The surface this binder covers is made mostly of strands and loops from the two ends of the target's chain, with hydrophobic side chains lying among charged ones. The target is a transferase hexapeptide (six repeat-containing) protein from Rhizobiaceae, and its partner is an 86-residue minibinder. All the structures and binding outcomes here come from computation, and none has been measured.

Target sequence: MQFRGGEFDVQEVGAFTYMGGRDSNLRHVRRIGRFCSIGPALIAGSAEHDLSQISTHSLLQGHWSRAWPELLTDFHLRQDQIDHSRKAYLANTIHRSRPIEIGSDVWIGDGVFIARGVTIGDGAAVAARSVVVKDVPPYAVVGGAPAREIRLRFEEEAVEKLLSLRWWDYGPEILADCDWTNVSRCIASLEARISSGAPKYIPKKIRIAPDNSITEYDPLLADF

Starting binder: KEMFLEIDDEDDLRAFRKLAKLLKNGEPYKIDEDDDDDSSSSRYSAPVDYSYDDDGKKRRYRLYIITNPNDDDRIILRVEEIDDDD

In silico complex, binder last:
């Protein structure tokens, strides 16, 4: 995979994926699959505010103690008011704190925004400068602000087969015997090779832990 | 909390191996985190530089690891593009 300019809060990134450029900023992403083409200036998982409180200002939703401790003394605000608002914030945003998930073989155009908790399905495509606030179905092409489905990449039957086959689990070698511009012939080739027992692609991994440890491991050897 | 990266070439692997050595020898320093968590400290790794050819142009990058040792235990990769003149 390749990382270009930006900040990337992602728990898992699959092989053959690239991302970043022009200050891309990803927050609270659990997974990005394999073979993703992710354009620059992606903003994903930005902080959300609780719209149900009298103010949406982050200071008044429980973050003031780091910035303005004088709010209590100078403006006669109480710590129990702040603590109560923080607790309500956490409860009211719990569903929006789910991580973003991005499947495999996904294309995300330049300057896209992705809200917290969105799932982008395998094979989906997101047009440049889209604002994605809802889940994107597998193999859907979406665009706009807010993003809406434009079409599927392929007929439904082909999509169902590709989702069942999951060619990206076998790595790029699984595609060696087909014309990539002819999807029907590729699907037939994939069906034949996978049913004949083609091995899955199991790469080595880098594990990065919060204690500043970086370890290289082979999942095949680690499980033995 | 942990980050797992699938390795698809040796150049990426070399960059992370180099970073692993630097982290064992370097001391990160604290920096405060931003608005979607409680206030917390973060640590920056020493950087590593790497490059790849993109559209016939060699592009150079500087990689940091930022760790938050508090309840979130988040790991952030920070990458800066380095000017070609450097």
């Amino acid at each position: 995979m390749q990382f270009r300019g930006g900040e990337f809060d992602v728990q898992e990134v699959g092989a053959f994926t690239y991302m970043g450029g022009r200050d891309s900023n990803l927050r609270h992403v659990r997974r990005i699959g394999r073979f993703c083409s992710i354009g620059p200036a992606l903003i994903a998982g930005s902080a959300e505010h609780d719209l149900s409180q009298i103010s949406t200002h982050s200071l008044l939703q429980g973050h003031w103690s780091r910035a303005w401790p004088e709010l209590l003394t100078d403006f006669h605000l109480r710590q129990d008011q702040i603590d109560h608002s923080r607790k309500a914030y956490l409860a009211n945003t719990i569903h929006r704190s789910r991580p973003i998930e991005i499947g495999s073989d996904v294309w995300i155009g330049d300057g896209v925004f992705i809200a917290r908790g969105v799932t982008i399905g395998d094979g989906a495509a997101v047009a440049a400068r889209s604002v994605v606030v809802k889940d994107v179905p597998p193999y859907a092409v979406v665009g706009g602000a807010p993003a809406r489905e434009i079409r599927l990449r392929f007929e439904e039957e082909a999509v169902e087969k590709l989702l069942s086959l999951r060619w990206w689990d076998y790595g790029p070698e699984i595609l060696a015997d087909c014309d990539w511009t002819n999807v029907s012939r590729c699907i037939a080739s994939l069906e034949a090779r996978i049913s004949s027992g083609a091995p899955k692609y199991i790469p080595k991994k880098i594990r990065i832990a919060p204690d500043n440890s970086i370890t290289e491991y082979d999942p095949l050897l680690a499980d033995f | 909390k942990e980050m797992f990266l699938e390795i698809d070439d040796e150049d990426d692997l070399r960059a992370f191996r180099k970073l692993a050595k630097l982290l064992k020898n370097g001391e990160p320093y604290k920096i405060d985190e931003d608005d979607d968590d409680d206030s917390s400290s973060s640590r920056y790794s020493a950087p590593v530089d790497y490059s790849y050819d993109d559209d016939g142009k060699k592009r150079r990058y500087r990689l940091y690891i930022i760790t938050n040792p508090n309840d979130d235990d988040r790991i952030i990769l920070r990458v800066e593009e380095i000017d070609d003149d450097d």

Each design makes a few swaps in the parent, the best binder so far. Residues belong to the binder unless marked as the target's.

What happens with Tyr52 to Gln and Asp54 to Val? Both sit on the second strand, where Tyr52 rests against target Gln2 and Asp54 forms a salt bridge with target Arg4.

Prediction: The pair is expected to help, and this design becomes the parent. Gln52 keeps the old contact and adds a hydrogen bond to the backbone of target Phe3, Val54 lies against target Arg4, and the Asp53 backbone bonds to target Gln2. A closer fit along this stretch may outweigh the lost salt bridge, though neither swap can be credited alone.

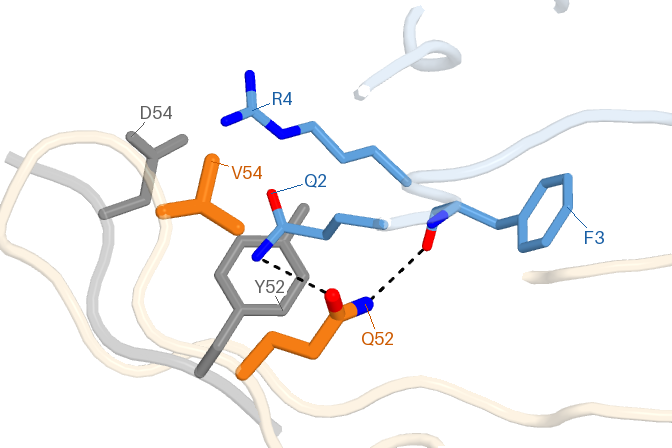
Tyr52 to Gln and Asp54 to Val beside target Gln2, Phe3 and Arg4, with old side chains gray, new ones orange and target residues blue. Each close-up shows one of several predicted models, with close polar atoms joined by dashes; a bond that most other predictions lack is treated as absent in the text.

How about Asp38 to Gly and Ile75 to Val? Asp38, in a loop, touches target Arg66, while Ile75 on the fourth strand sits against target Ile208, Ala209 and Pro210.

Prediction: Predicted binding is about the same, so the parent stays. Gly38 has no lasting contact, but Val75 reaches the same partners as isoleucine. The loop contact seems dispensable.

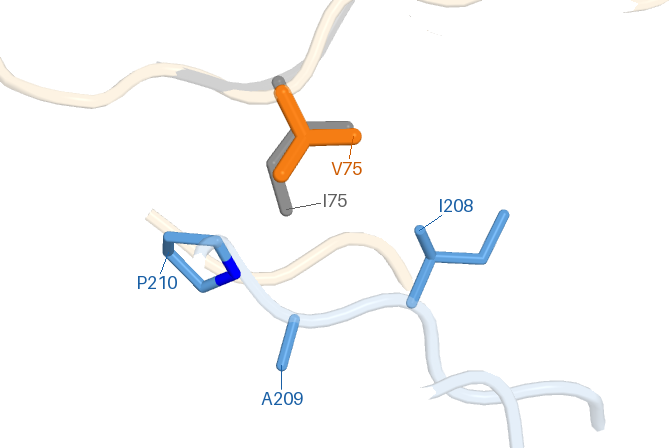
Ile75 to Val beside target Ile208, Ala209 and Pro210.

What do Tyr50 to Lys and Ile76 to Leu do? Tyr50 on the second strand hydrogen-bonds to the backbone of target Phe3. Ile76 on the fourth touches target Glu7, Phe8, Asp9 and Arg27.

Prediction: They are expected to hurt. Both new residues keep the old contacts, while Gln52 loses its bond to target Phe3 and binder Asp9 gains one to target Gln2. These changes do not clearly explain the result.

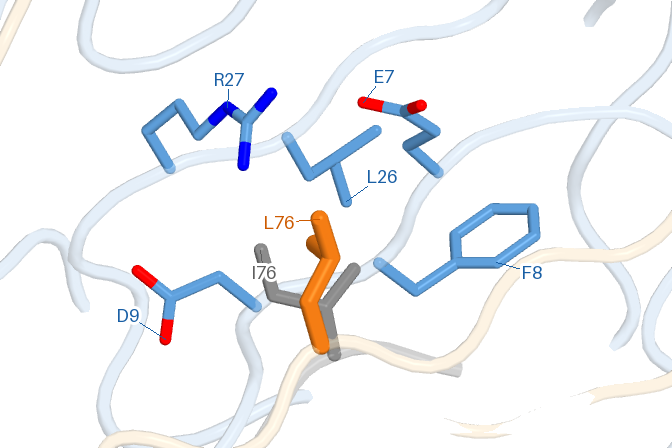
Ile76 to Leu with target Glu7, Phe8, Asp9 and Arg27.

What follows from Glu2 to Gly, Met3 to Ser, Leu13 to Gln and Arg74 to Asn? On the first strand, Glu2 forms a salt bridge with target Arg207, and Met3 touches target Val10 and Ile208. Leu13 in the helix meets target Ile206 and Glu216, and Arg74 on the fourth strand pairs with target Asp9.

Prediction: Predicted binding is far weaker. Both salt bridges vanish, Ser3 holds target Ile208 only through the backbone, and Gln13 bonds to target Glu216 but leaves target Ile206. Losing charge pairs and hydrophobic contact together probably accounts for the drop.

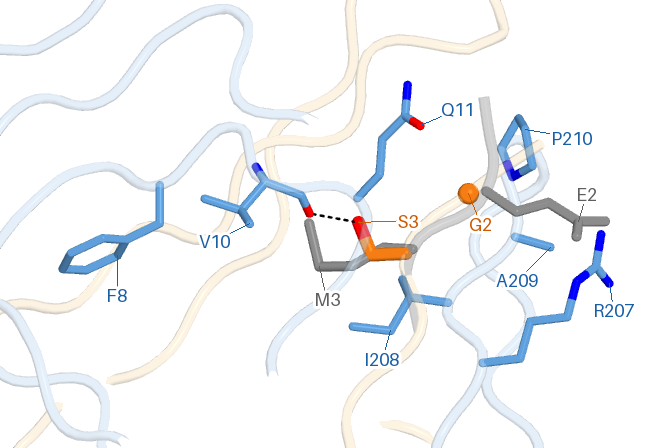
Met3 to Ser and Glu2 to Gly near target Val10, Gln11, Arg207 and Ile208.

What comes of Lys1 to Gly, Asp8 to Glu, Asp12 to Leu and Leu19 to Gln? Lys1 grazes target Gln11 and Pro210, and Asp8, in a loop, hydrogen-bonds to the backbone of target Met1 and Phe16. In the helix, Asp12 only brushes target Met1 and Gln2, and Leu19 touches target Ile214.

Prediction: Predicted binding is stronger, and all four swaps pass into the new parent. Leu12 settles against target Met1 and Phe3, Glu8 keeps the backbone bonds and leans on target Met1, Gln19 still meets target Ile214, and Gly1 stays peripheral. Replacing a charge with leucine beside hydrophobic residues is a plausible reason, but that swap is not tested alone.

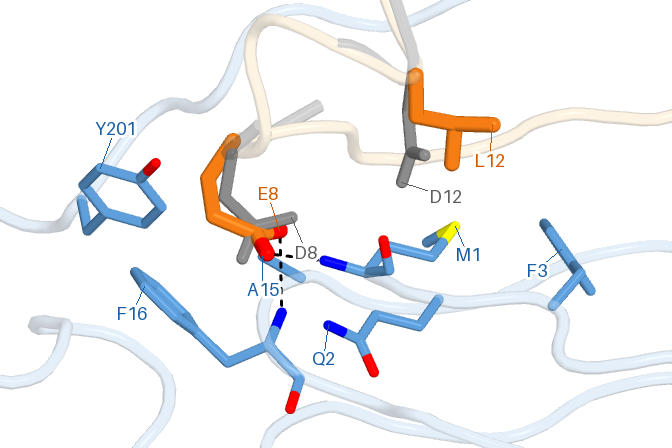
Asp8 to Glu and Asp12 to Leu near target Met1, Phe3 and Phe16.

Does anything change with Tyr61 to Phe and Ile75 to Val? Tyr61 on the third strand lies against target Arg4, and Ile75 covers target Ile208 through Pro210.

Prediction: Predicted binding holds level, and the parent is kept. Both replacements keep their partners, suggesting that neither the tyrosine hydroxyl nor isoleucine's extra carbon is essential.

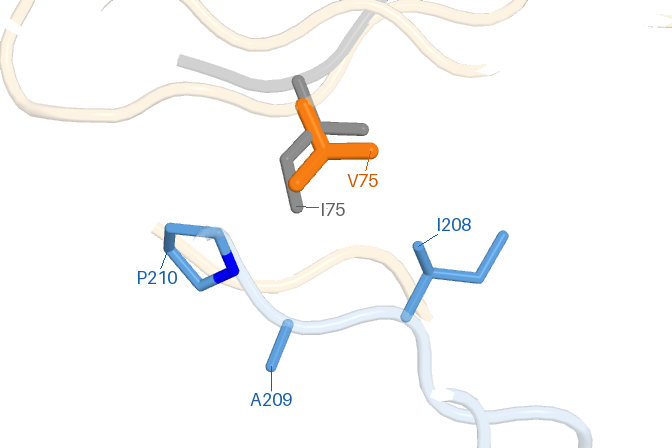
Ile75 to Val against target Ile208, Ala209 and Pro210.

What about Glu8 to Ala and Arg43 to Ala, both in loops? Glu8 bonds to the backbone of target Met1 and Phe16, while Arg43 only skims target Asn212.

Prediction: This is expected to hurt. Ala8 still touches target Phe16, but its methyl group cannot accept hydrogen bonds, and Ala43 has no lasting contact. Since Arg43 was marginal, position 8 is the likelier cause.

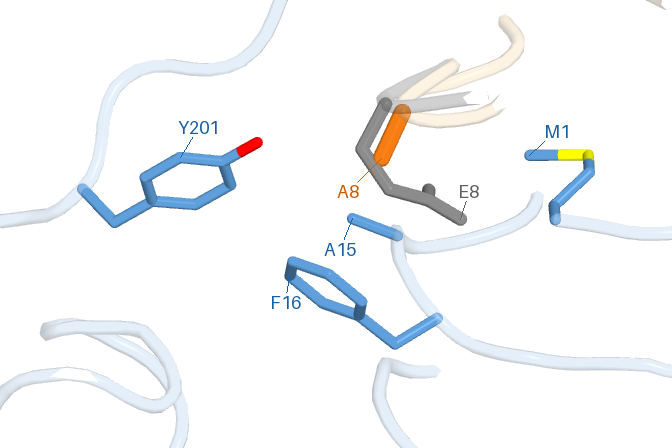
Glu8 to Ala near target Met1, Ala15 and Phe16.

How do Leu13 to Asn and Tyr61 to Val fare? In this parent, Leu13 touches target Lys204 and Ile206, and Tyr61 rests on target Arg4.

Prediction: Predicted binding is weaker. Asn13 hardly reaches the target, Val61 loses contact, and a backbone bond between Ile7 and target Lys204 disappears. Both replacements may be too small, and asparagine too polar, to cover the same surface.

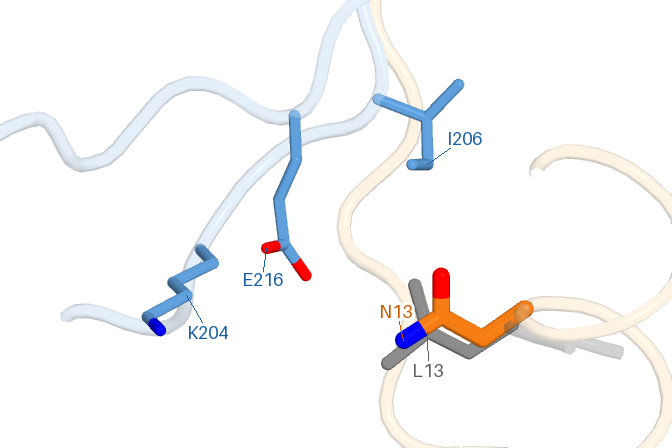
Leu13 to Asn near target Lys204, Ile206 and Glu216.

What is the effect of Glu6 to Arg and Phe16 to Leu? Glu6 on the first strand forms a salt bridge with target Arg34 and bonds to the backbone of target Val13 and Ala15. The binder's Phe16, in the helix, touches target Ile206 and Ile208.

Prediction: The swaps are expected to hurt. Arg6 pairs with target Glu12 instead and sits near the like charge of target Lys205, while Leu16 trades target Ile208 for target Ile214. The positive neighbours probably suit an acid at position 6, though the missing ring may matter too.

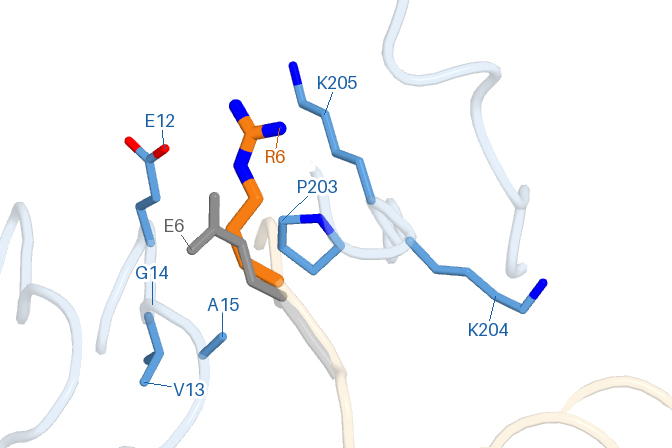
Glu6 to Arg among target Glu12, Val13, Ala15 and Lys205.

Where do Phe4 to Leu and Ile76 to Asp lead? Phe4 on the first strand makes backbone bonds with target Gln11 and Val13 and touches target Glu12, Lys205, Arg207 and Tyr217. Ile76 lies along target Glu7, Phe8 and Asp9.

Prediction: Little change in binding is expected, and the parent stands. Leu4 keeps the backbone bonds and still meets target Lys205 and Arg207. Asp76 sits near the like charge of target Asp9 without evident cost, so both positions appear tolerant.

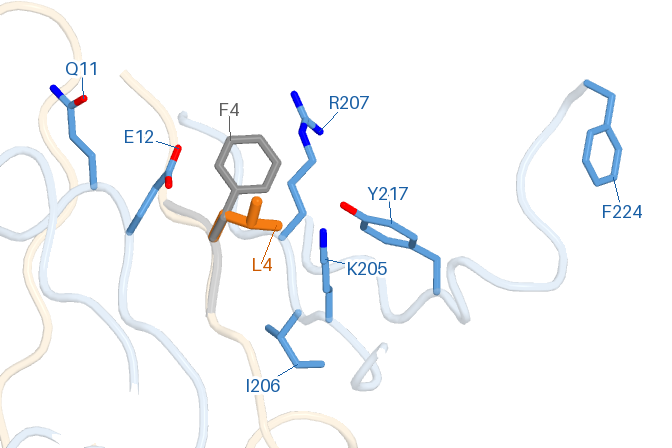
Phe4 to Leu near target Lys205, Arg207 and Tyr217.

And Phe4 to Ile with Leu77 to Ile? Phe4 has the contacts just described, and Leu77 on the fourth strand touches target Phe3 and Phe8, pairing backbones with the latter.

Prediction: Predicted binding is essentially unchanged, so neither swap is kept. Ile4 retains its backbone bonds and touches target Lys205, and Ile77 preserves leucine's contacts. At position 4, the backbone seems to count for more than the ring.

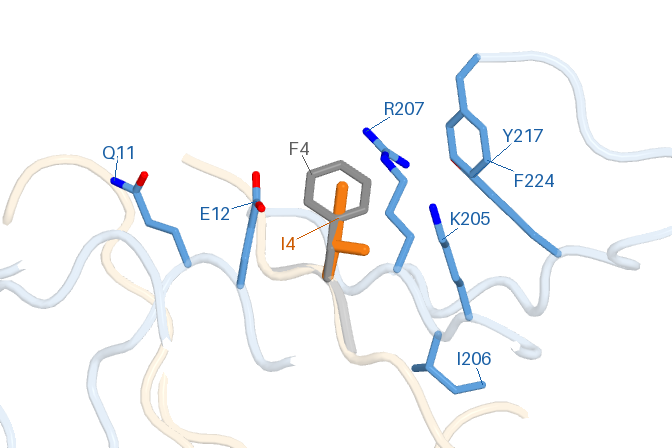
Phe4 to Ile near target Gln11, Lys205 and Arg207.

What happens with Met3 to Lys, Phe4 to Arg, Asp9 to Asn and Asp38 to Trp? Met3 pairs backbones with target Ile208, as Phe4 does with target Gln11 and Val13. In the loops, Asp9 grazes target Met1 and Asp38 forms a salt bridge with target Arg66.

Prediction: The set is expected to hurt badly. The binder shifts, and Leu5 and Glu6 take over backbone bonds once made by positions 3 and 4. Lys3 scarcely meets the target, Asn9 bonds to target Met1, and Trp38 has no lasting contact. Arg4 lies beside target Arg207, so repulsion and lost hydrophobic contact may push the strand out of register.

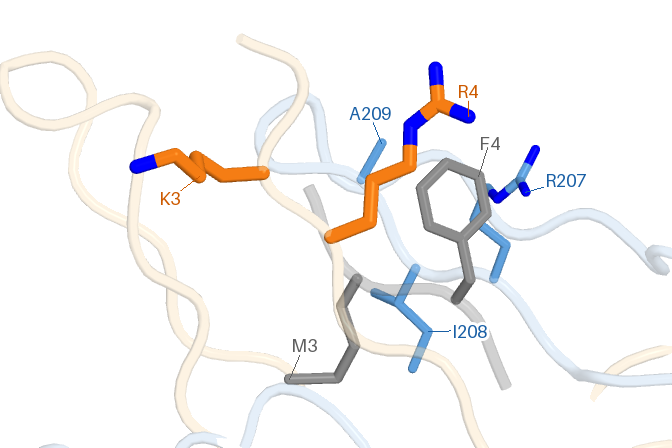
Phe4 to Arg and Met3 to Lys near target Arg207, Ile208 and Ala209, with the old binder laid onto the new pose.

How about Phe4 to Leu, Leu5 to Glu, Arg17 to Thr and Tyr61 to Glu? Phe4 reaches target Arg207 and Tyr217, and its neighbour Leu5 nestles among target Met1, Phe3 and Val13. Arg17 in the helix pairs with target Glu216, and Tyr61 touches target Arg4.

Prediction: Predicted binding is much weaker. Leu4 keeps its backbone bonds, but Glu5 leaves target Met1 and Phe3, Thr17 loses the salt bridge, and Glu61 leaves target Arg4. Leu4 was tolerated earlier, so suspicion falls on the other swaps, including a charge placed in Leu5's hydrophobic site.

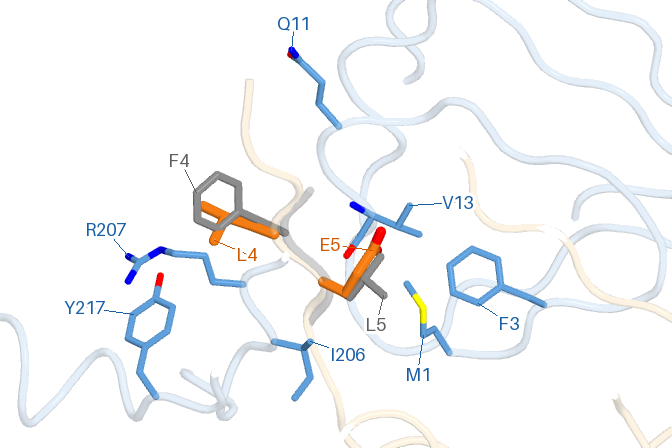
Phe4 to Leu and Leu5 to Glu with target Met1, Phe3, Val13 and Arg207.

What do Phe4 to Tyr, Glu8 to Trp, Leu13 to Trp and Tyr61 to Glu bring? Phe4 touches target Lys205, Arg207 and Tyr217, and Glu8 bonds to target Met1 and Phe16. Leu13 meets target Lys204 and Ile206, and Tyr61 meets target Arg4.

Prediction: Together they are expected to hurt greatly. Tyr4 stays against target Arg207 and Trp13 against target Ile206, but Trp8 lacks glutamate's hydrogen bonds, Glu61 loses contact, and the Arg17 salt bridge breaks. Added bulk apparently cannot replace those interactions.

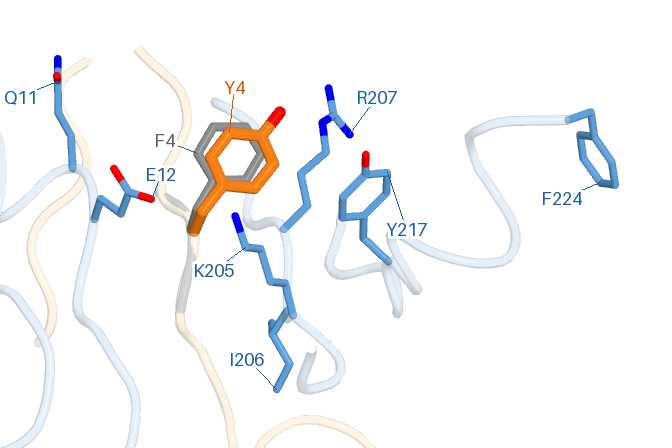
Phe4 to Tyr near target Lys205, Arg207 and Tyr217.

What of Leu13 to Tyr and Tyr61 to Phe? Again, Leu13 starts against target Lys204 and Ile206, and Tyr61 against target Arg4.

Prediction: Predicted binding stays about level, and the parent remains. Both rings keep those contacts, and Tyr13 adds a hydrogen bond to target Glu216. Any gain may be offset by Phe4 slipping away from target Lys205 and Tyr217.

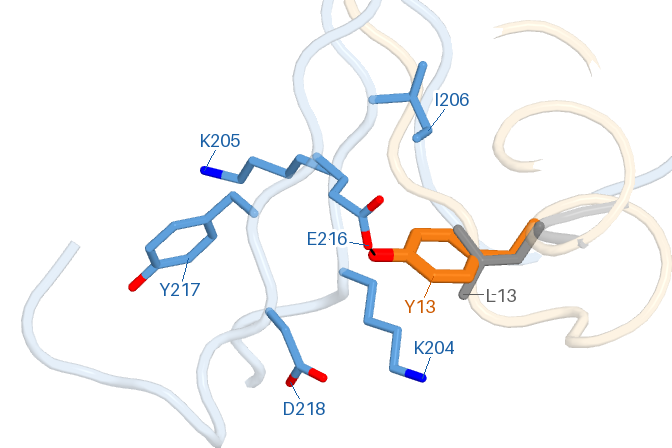
Leu13 to Tyr beside target Lys204, Ile206 and Glu216.

How do Glu2 to Trp, Glu6 to Lys, Ile75 to Thr and Leu77 to Pro play out? The glutamates pair with target Arg207 and Arg34, respectively. Ile75 covers target Ile208 through Pro210, and Leu77 touches target Phe3 and Phe8.

Prediction: Far weaker binding is predicted. Both original salt bridges go, and Lys6, though paired with target Glu12, faces the like charge of target Arg34. Thr75 moves to target Asn212, while Pro77 keeps leucine's contacts. Mismatched charge and lost hydrophobic cover are likely contributors.

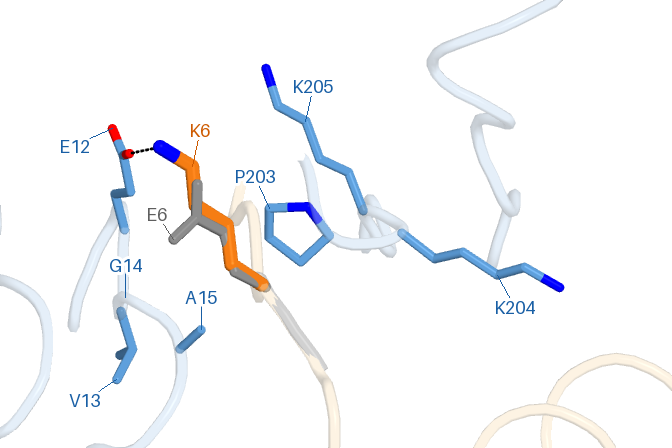
Glu6 to Lys among target Glu12, Val13, Ala15 and Lys205.

What results from Gly1 to Ile, Leu5 to Tyr, Ile75 to Tyr and Val79 to Phe? Gly1 brushes target Pro210, Leu5 sits among target Met1, Phe3 and Val13, and Ile75 covers target Ile208 through Pro210. Val79 on the fourth strand touches target Phe3, Gly5 and Phe8.

Prediction: These swaps are expected to hurt. Ile1 reaches target Gln11, Tyr75 adds hydrogen bonds and Phe79 keeps its partners. However, Tyr5 turns from target Met1 and Phe3 toward target Val10 and Glu12, and binder Phe16 loses target Ile208. The larger side chains may disturb the hydrophobic fit.

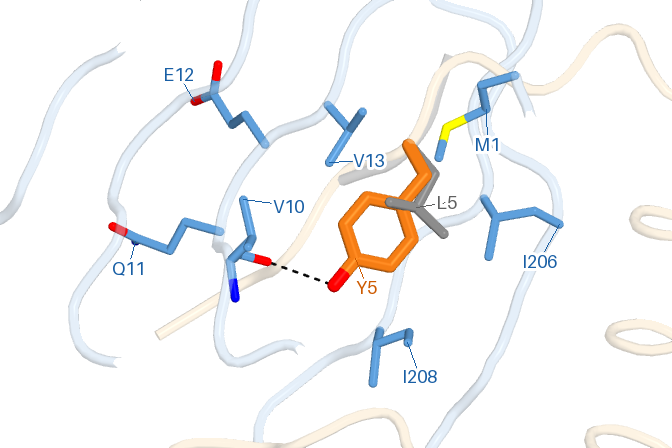
Leu5 to Tyr near target Met1, Val10, Glu12 and Val13.

The best design overall carries Lys1 to Gly, Asp8 to Glu, Asp12 to Leu, Leu19 to Gln, Tyr52 to Gln and Asp54 to Val. Its predicted binding is stronger than the starting binder's, and its interface is modelled with confidence.

Final sequence: GEMFLEIEDEDLLRAFRKQAKLLKNGEPYKIDEDDDDDSSSSRYSAPVDYSQDVDGKKRRYRLYIITNPNDDDRIILRVEEIDDDD

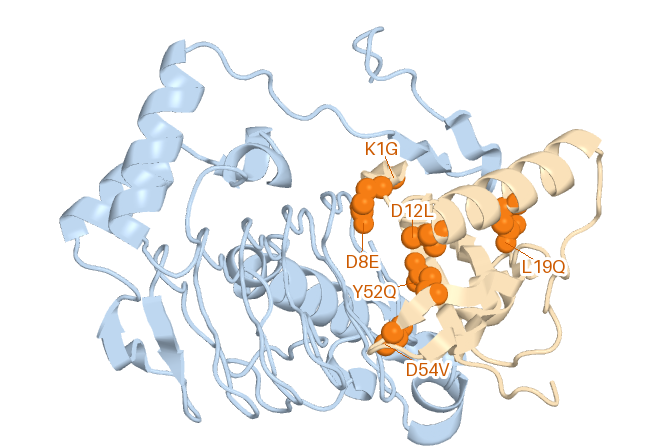
The final complex, with the target pale blue, the binder pale orange and side chains that differ from the start as orange spheres.

For this target, the predictions favor a binder whose first and fourth strands pair with the target's backbone, supported by hydrophobic side chains. Leu5, Leu12, Leu77 and Val79 gather around target Phe3, while Met3, Leu13, Phe16 and Ile75 cover target Ile206 and Ile208. Around that core, they favor acids at positions 2 and 6 facing target Arg207 and Arg34, a hydrogen-bond acceptor at 8, Gln52 together with Val54, and an aromatic ring at 61 against target Arg4.

There appears to be room for Leu or Ile at 4, Tyr at 13, Val at 75 and Ile at 77. Because the swaps came in groups, each preference is an inference. With that caution, the predictions argue against positive charge at 3, 4 or 6, a charged or bulky residue at 5, and small polar residues in place of Leu13 or Ile75.